Scientist: The target is an HMA domain-containing protein: MSELTLKLDALTCPSCFIKIEKAVRKQKGVQGVEVRFNAGKVKIEFLPETVQAEALSQVVEHLGYQVLDKQIRKLGDA

The starting antibody Fv is: VH: QVQLQESGPGLVKPSQTLSLTCSFSGFSDPDSPYLAGWIRQPSGKGLEWLAYILSKGETVYNPSLKSRLTISKDTSKNQVSLKITSVTAADTAVYFCARIDADDNEYWGQGTLVTVSS VL: DIQMTQSTSSLSASVGDRVTITCRASQRINNFLAWYQQKPGKAVKLLIYYASNLQSGVPSRFSGSGSGTDYTLTISSLQQEDFATYFCQQYYTQNPTFGQGTKLEIK

The predicted pose of the binder on its target:
């Protein structure tokens, strides 16, 4: 399991974050989504064998939101 | 039938805490993300948002009022509440709650009048 | 904060007229602009979101346009039930703000 952290434009609106959460949660291989709109971040737990981090970033960009940075880390066996 | 209903005290004395509750009904997907919040309108004036809360609990406050506001939710009761401390006559207004879902649907209550008077 | 200005506070029109209401933002808001209708004693109603998207259940005579800082609401053929106060709101930032409102009255 891996975690993708997306940094969004600081001016991304709060209702925009709830749309992002719903769209990302629908993607196969996504295990969890945490929105931190005060920090401008979306954290996504996903199965890398099922979905690519770039595909998840593209879901957000297709909704019209600018992704400024991407960070990927592997999660333990927990 | 989707409904929001505000409940409030009607009359509050200066310096006291104003407490408001918004009850939601008629929503079919309890797990869908939403944003809920409070807006007020003093008599003959425009609308002013006060605070909102995401379904996962993160809060945002109008910066000019932040020190006096607390928004909270009770998921088991389908309620969102607002407290305003140290009220003055300037807090006299109609108070609306509103909810936005992830499909761009937006719902408002009919509003409740709160008067701050001795 | 982003200030929203509706330069016209009231507007008189007749049933059947084409009406435009304008809204200007103090900075660019990337089309995160909503239009609301308010009638006395009734819940506020969302008409338009994202500058031009018609909310479900809103009649097609309502439309929104604009970009950057300048936005408009158009009613193509005014009906009796359209006499109300109309507000714009930006929701581009975490501090949403409303215009002062434009009251649409019967001529």

Colleague: All structures and effects on binding here come from computed models of the complex, not from measurements.

Scientist: Numbering the heavy chain (HC) and light chain (LC) each sequentially, the first trial is HC L35F+D103E. L35 rests on target P14 and I18, and D103 forms a salt bridge with target K22. What happens?

Colleague: Predicted binding is reduced. No reliable pose emerges, so the contacts cannot explain the loss, and neither mutation can be singled out.

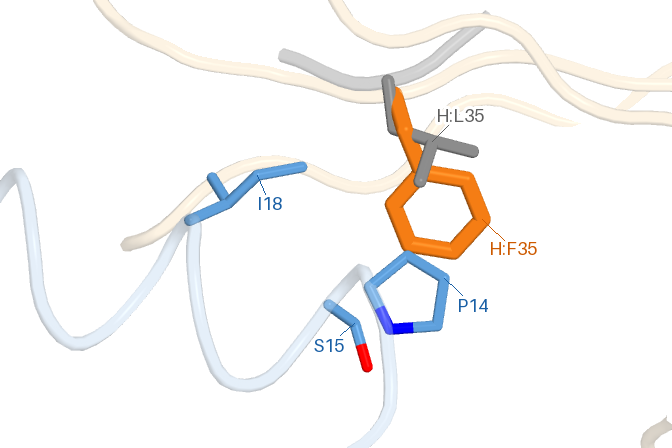
HC L35F is shown with the old side chain gray, the new one orange, and target P14, S15 and I18 blue. Only one of the repeated predictions is pictured each time, with dashes for its possible hydrogen bonds; the description keeps to bonds found in a majority of the models.

Scientist: HC A102 lies against target K22. What about A102D?

Colleague: It is expected to hurt. An acid near a lysine might seem attractive, but the modelled complex is too uncertain to show where the aspartate goes.

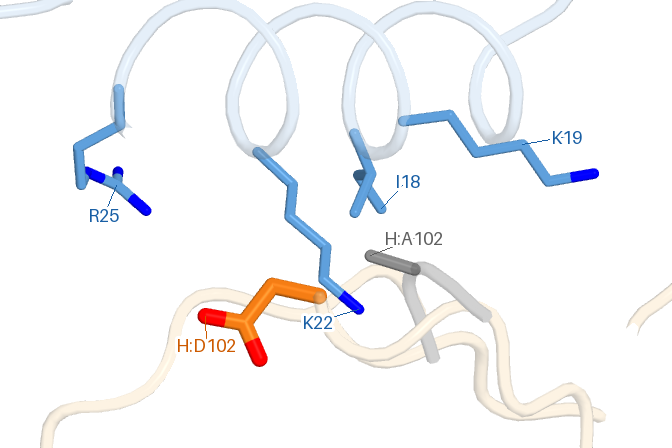
HC A102D is shown with target I18, K19, K22 and R25.

Scientist: And HC D103G, at the aspartate that pairs with target K22?

Colleague: Computed binding drops sharply. There is no dependable structure, but glycine cannot form that salt bridge and may also loosen CDR-H3.

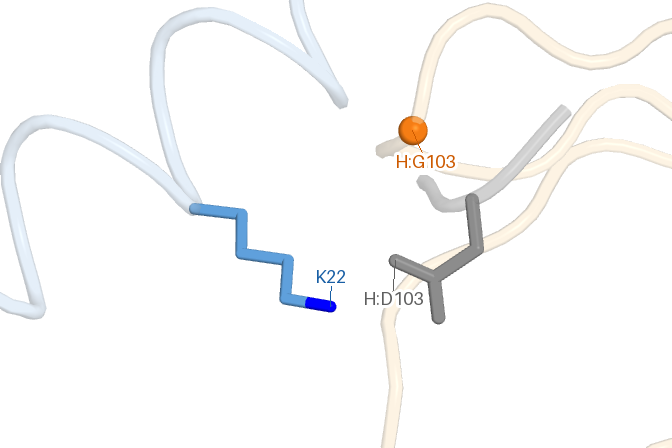
HC D103G appears beside target K22.

Scientist: In CDR-H1, HC P33 touches target E21. How does P33Y fare?

Colleague: Predicted binding is essentially unchanged, so proline stays. Tyrosine contacts target E21 and R25 and hydrogen-bonds to R25. Elsewhere, HC A102 reaches target I18, while HC E58 loses its packing against target N38. The gains and loss may cancel.

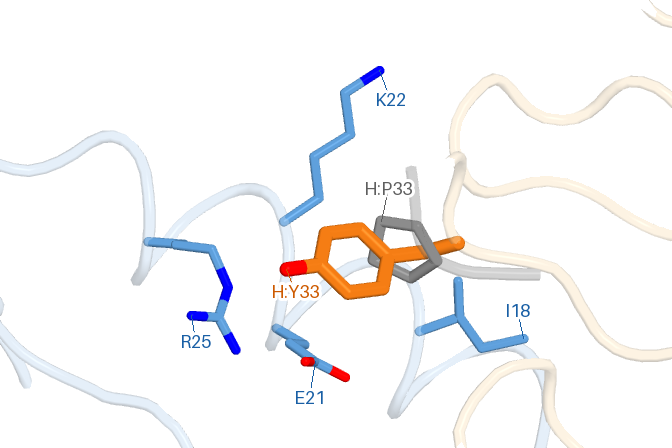
HC P33Y is drawn with target I18, E21, K22 and R25.

Scientist: HC L54, in CDR-H2, sits against target I18 and F37. What does L54F do?

Colleague: Predicted binding improves, making this the best design so far. Phenylalanine keeps both contacts and adds target P14, so the larger ring probably fills this hydrophobic patch more completely.

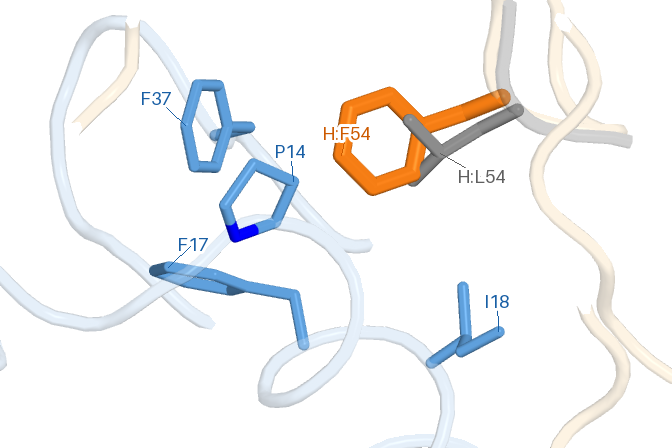
HC L54F is shown among target P14, F17, I18 and F37.

Scientist: HC E58 lies along target R36, F37 and N38, hydrogen-bonding to the backbone of the latter two and to the N38 side chain. What about E58R?

Colleague: It ranks far lower, with no trustworthy pose. Arginine likely cannot replace glutamate as a hydrogen-bond acceptor, and it would bring positive charge near target R36.

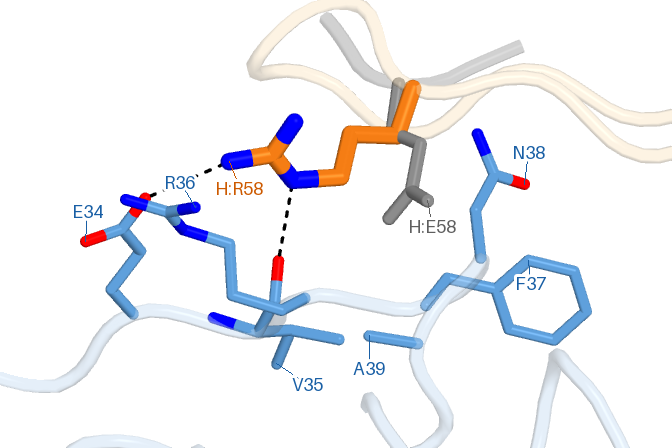
HC E58R appears with the target stretch from E34 to A39.

Scientist: Next is HC S32E + LC Y92L. The serine only grazes target K22, and the tyrosine, in CDR-L3, contacts target L11.

Colleague: The modelled interaction gets much stronger, and both mutations are carried forward. HC E32 lies against target K22 and forms salt bridges with it and target R25, which HC P33 now touches too. LC L92 keeps the L11 contact. Matching the basic helix with an acid is a plausible reason, but either mutation could contribute.

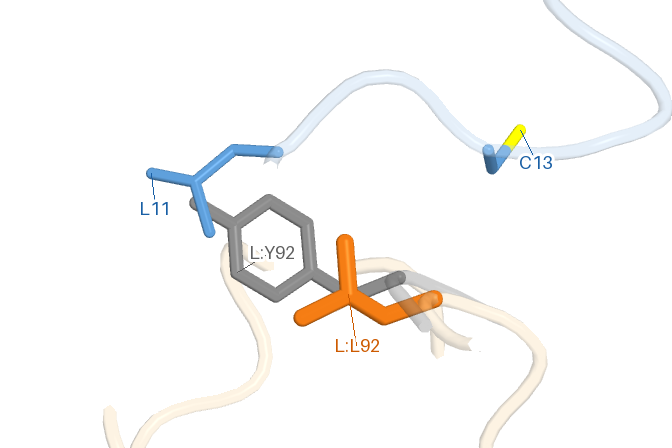
LC Y92L is drawn with target L11 and C13.

Scientist: HC V60 contacts target F37. How does V60L compare?

Colleague: Computed binding goes up, and this becomes the best design so far. Leucine touches both target P14 and F37, suggesting that its extra reach suits the hydrophobic patch. HC Y52 gives up its contact with P14, while LC N30 gains one with target L11.

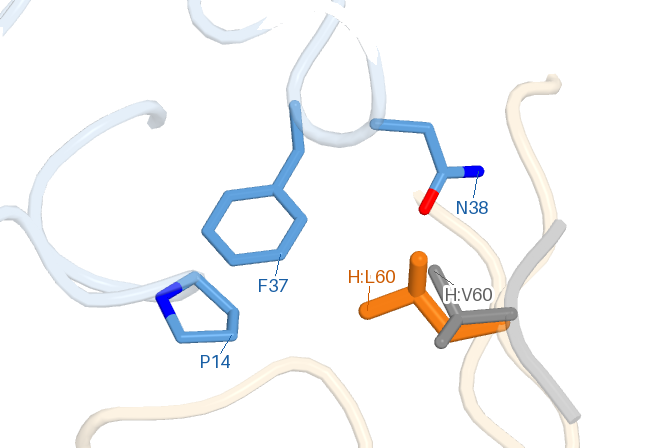
HC V60L is shown with target P14, F37 and N38.

Scientist: What if that asparagine against target L11 changes, with LC N30L?

Colleague: Predicted binding is reduced, so asparagine stays. Leucine still touches L11, and the contacts leave the loss unexplained.

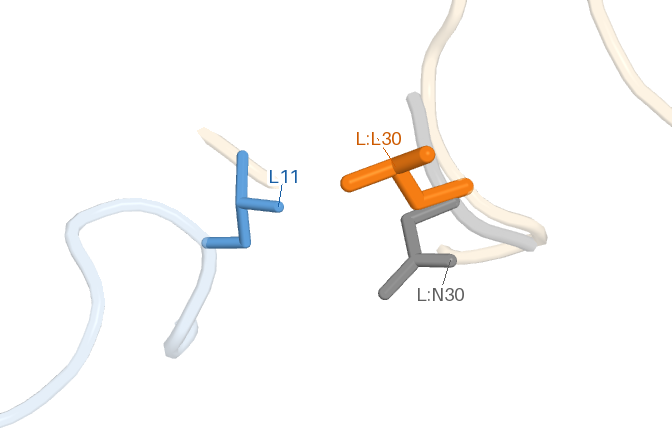
LC N30L appears beside target L11.

Scientist: What about HC D31E + LC L92Y? The backbone of D31 hydrogen-bonds to target R25, and L92 rests on target L11.

Colleague: The pair ranks far below the best design so far. Both contacts survive, but LC N30 loses target L11, and HC K56 sits near the like-charged target R25. The bulkier tyrosine may disturb the fit around L11, although its effect cannot be separated from that of D31E.

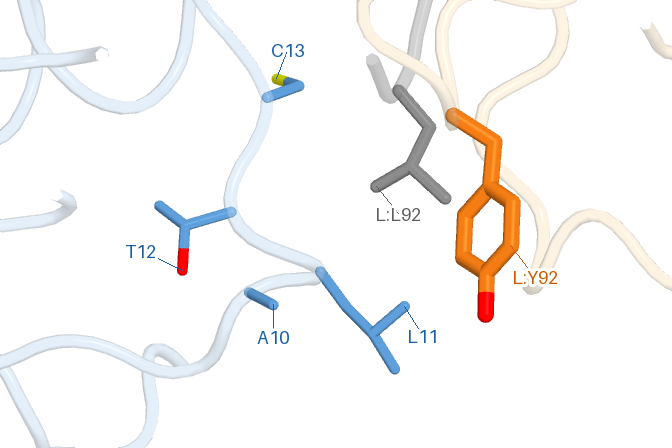
LC L92Y is drawn with target A10, L11, T12 and C13.

Scientist: HC K56 makes a salt bridge with target E21 and a hydrogen bond to the backbone of target V33. What does K56W do?

Colleague: Computed binding stays about level, and lysine is retained. Tryptophan lies against target F17, I18, E21 and V35 and hydrogen-bonds to the V35 backbone. HC L35 and A102 gain contact with target I18, while HC F54 loses target V35. The new packing seems to compensate for the lost charge pair.

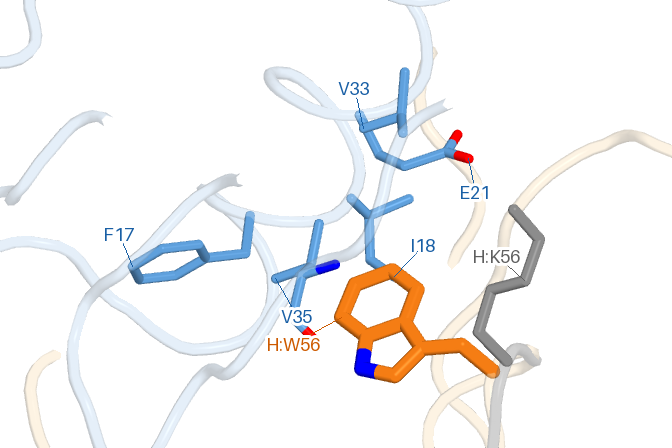
HC K56W is shown among target F17, I18, E21, V33 and V35.

Scientist: And HC D103Y + LC F32W? D103 pairs with target K22, while F32, in CDR-L1, covers target C13 and C16.

Colleague: The modelled interaction gets much weaker. Tyrosine touches and hydrogen-bonds to K22, and tryptophan keeps both cysteines and adds target Y65. HC Y52 and I100 reach target P14 and S15 respectively, but LC N30 loses target L11. The missing salt bridge may outweigh the added packing, which fits D103G, though tryptophan could share the blame.

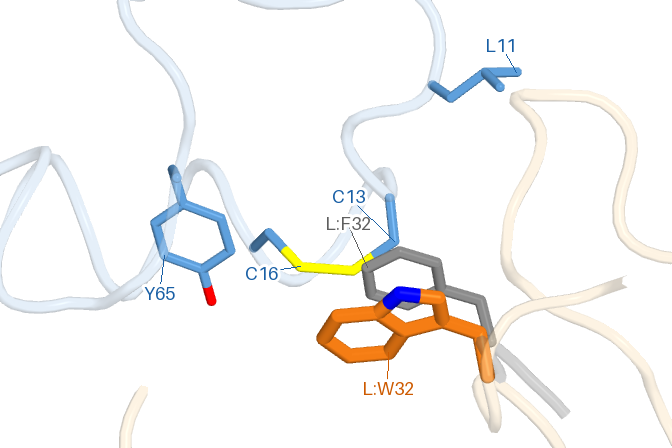
LC F32W appears with target L11, C13, C16 and Y65.

Scientist: HC Y34 only brushes target I18. How does Y34F rank?

Colleague: About the same, so it is not kept. Phenylalanine is just as marginal against I18, suggesting that the hydroxyl matters little. The salt bridge from HC E32 to target R25, which comes and goes between models, is present here.

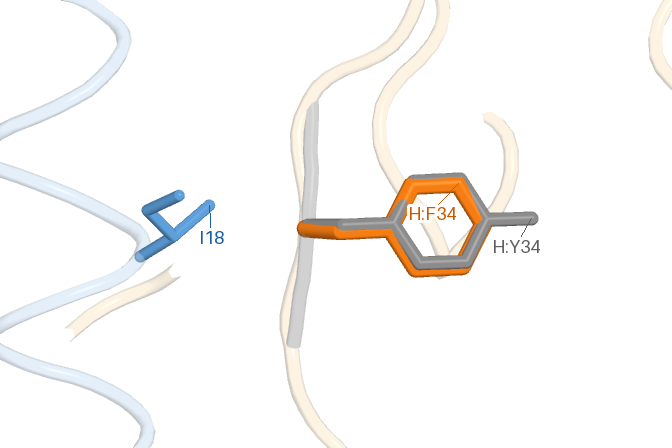
HC Y34F is drawn beside target I18.

Scientist: HC F54 now contacts target P14, I18, V35 and F37. What happens with F54L?

Colleague: Predicted binding falls steeply. Leucine keeps only V35, LC N30 loses target L11, and HC K56 lies near target R25. Together with the earlier L54F trial, this suggests that the ring is needed to span the patch.

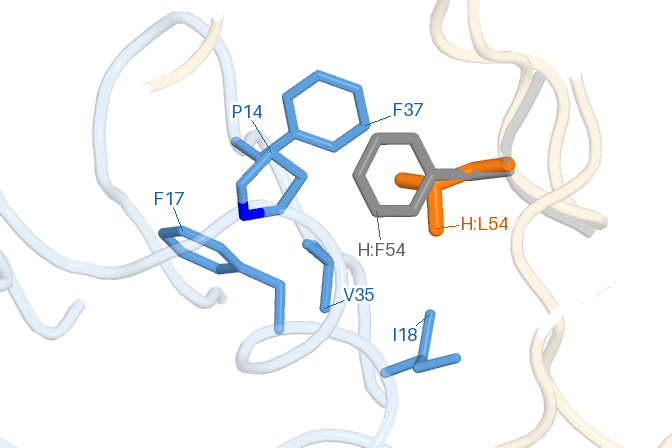
HC F54L is shown with target P14, F17, I18, V35 and F37.

Scientist: How about HC P33T+K56A? P33 now touches target I18, E21, K22 and R25, and K56 holds target E21 and the V33 backbone.

Colleague: Together they are expected to hurt. Threonine keeps only I18 and E21, and alanine hardly reaches E21. HC L35 gains target I18, but HC D31 loses its hydrogen bond to target R25, and HC E32 its salt bridge with target K22. The hold on the helix probably loosens, through either mutation or both.

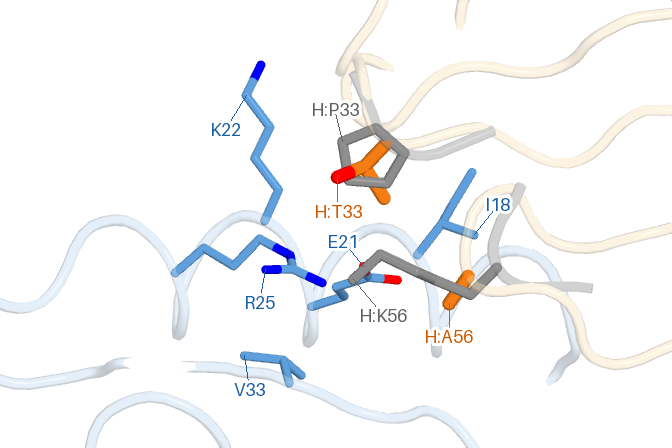
HC P33T+K56A appears with target I18, E21, K22, R25 and V33.

Scientist: HC E32 pairs with target K22, and the backbone of HC T59 hydrogen-bonds to target N38. What does E32R+T59R do?

Colleague: Computed binding goes down a long way. HC R32 has no stable target contact, HC R59 just skims N38, and HC K56 is again close to target R25. Placing positive charge by the basic helix is a likely cost, but the lost hydrogen bond may matter too.

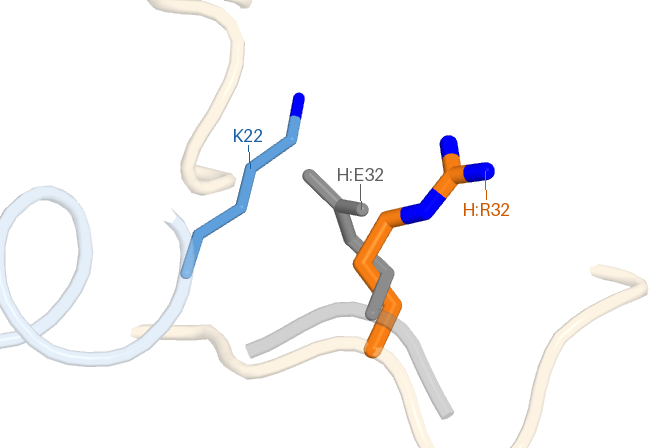
HC E32R is drawn beside target K22.

Scientist: What about HC E58R in the best design so far? Here the glutamate rests on target R36 and F37, with the same hydrogen bonds to F37 and N38.

Colleague: Predicted binding is again greatly reduced. Arginine touches F37 but makes none of those bonds. HC F54 loses target V35, and LC N30 and L92 lose target L11. L92 instead hydrogen-bonds through its backbone to target T12 and C13, and HC A102 reaches target I18. The glutamate may therefore help position the whole interface.

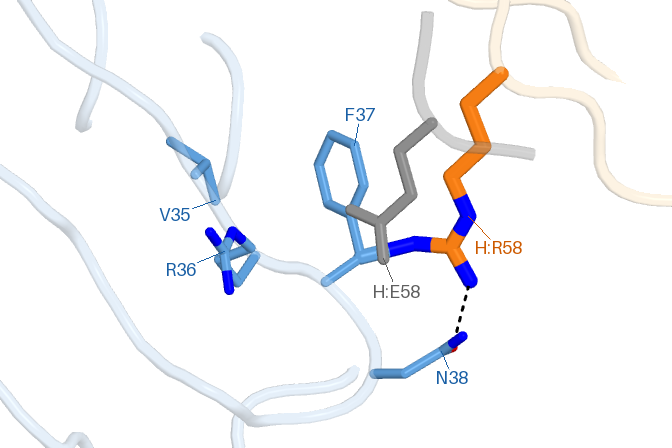
HC E58R is shown with target V35, R36, F37 and N38.

Scientist: Which design is best overall?

Colleague: The one carrying HC S32E+L54F+V60L and LC Y92L, whose predicted binding is far above that of the start and whose interface is modelled with confidence: VH: QVQLQESGPGLVKPSQTLSLTCSFSGFSDPDEPYLAGWIRQPSGKGLEWLAYIFSKGETLYNPSLKSRLTISKDTSKNQVSLKITSVTAADTAVYFCARIDADDNEYWGQGTLVTVSS VL: DIQMTQSTSSLSASVGDRVTITCRASQRINNFLAWYQQKPGKAVKLLIYYASNLQSGVPSRFSGSGSGTDYTLTISSLQQEDFATYFCQQYLTQNPTFGQGTKLEIK

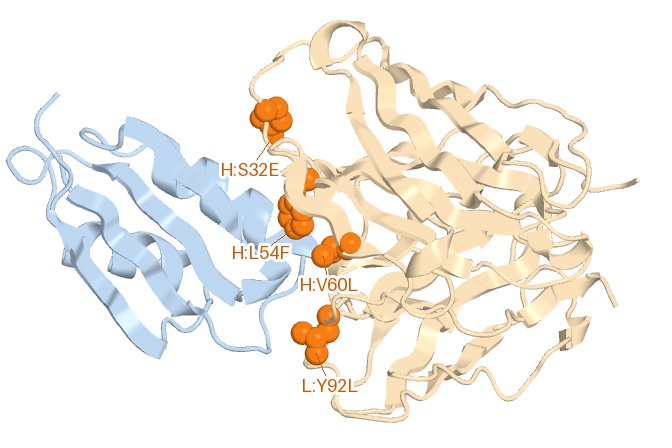
The final complex shows the target in pale blue and the binder in pale orange, with side chains that differ from the start as orange spheres.

Scientist: So what does this target want from a binder?

Colleague: The predictions favor ample hydrophobic side chains over target P14, I18, V35 and F37, with phenylalanine at HC 54 and leucine at HC 60. Beside them, they favor glutamate at HC 58 to hydrogen-bond with target F37 and N38.

The basic helix appears to want acids, with HC D103 and E32 at target K22, although E32 is never tested alone. HC D104 pairs with target K19 but is not varied. The preferred design also has LC N30 and L92 at target L11, with the evidence for L92 coming only from paired mutations.

HC 33 tolerates tyrosine, HC 34 phenylalanine and HC 56 tryptophan, without predicted gain. The models argue against arginine at HC 58, glycine at HC 103, aspartate at HC 102, and leucine at HC 54 or LC 30. Extra contacts alone do not ensure better computed binding.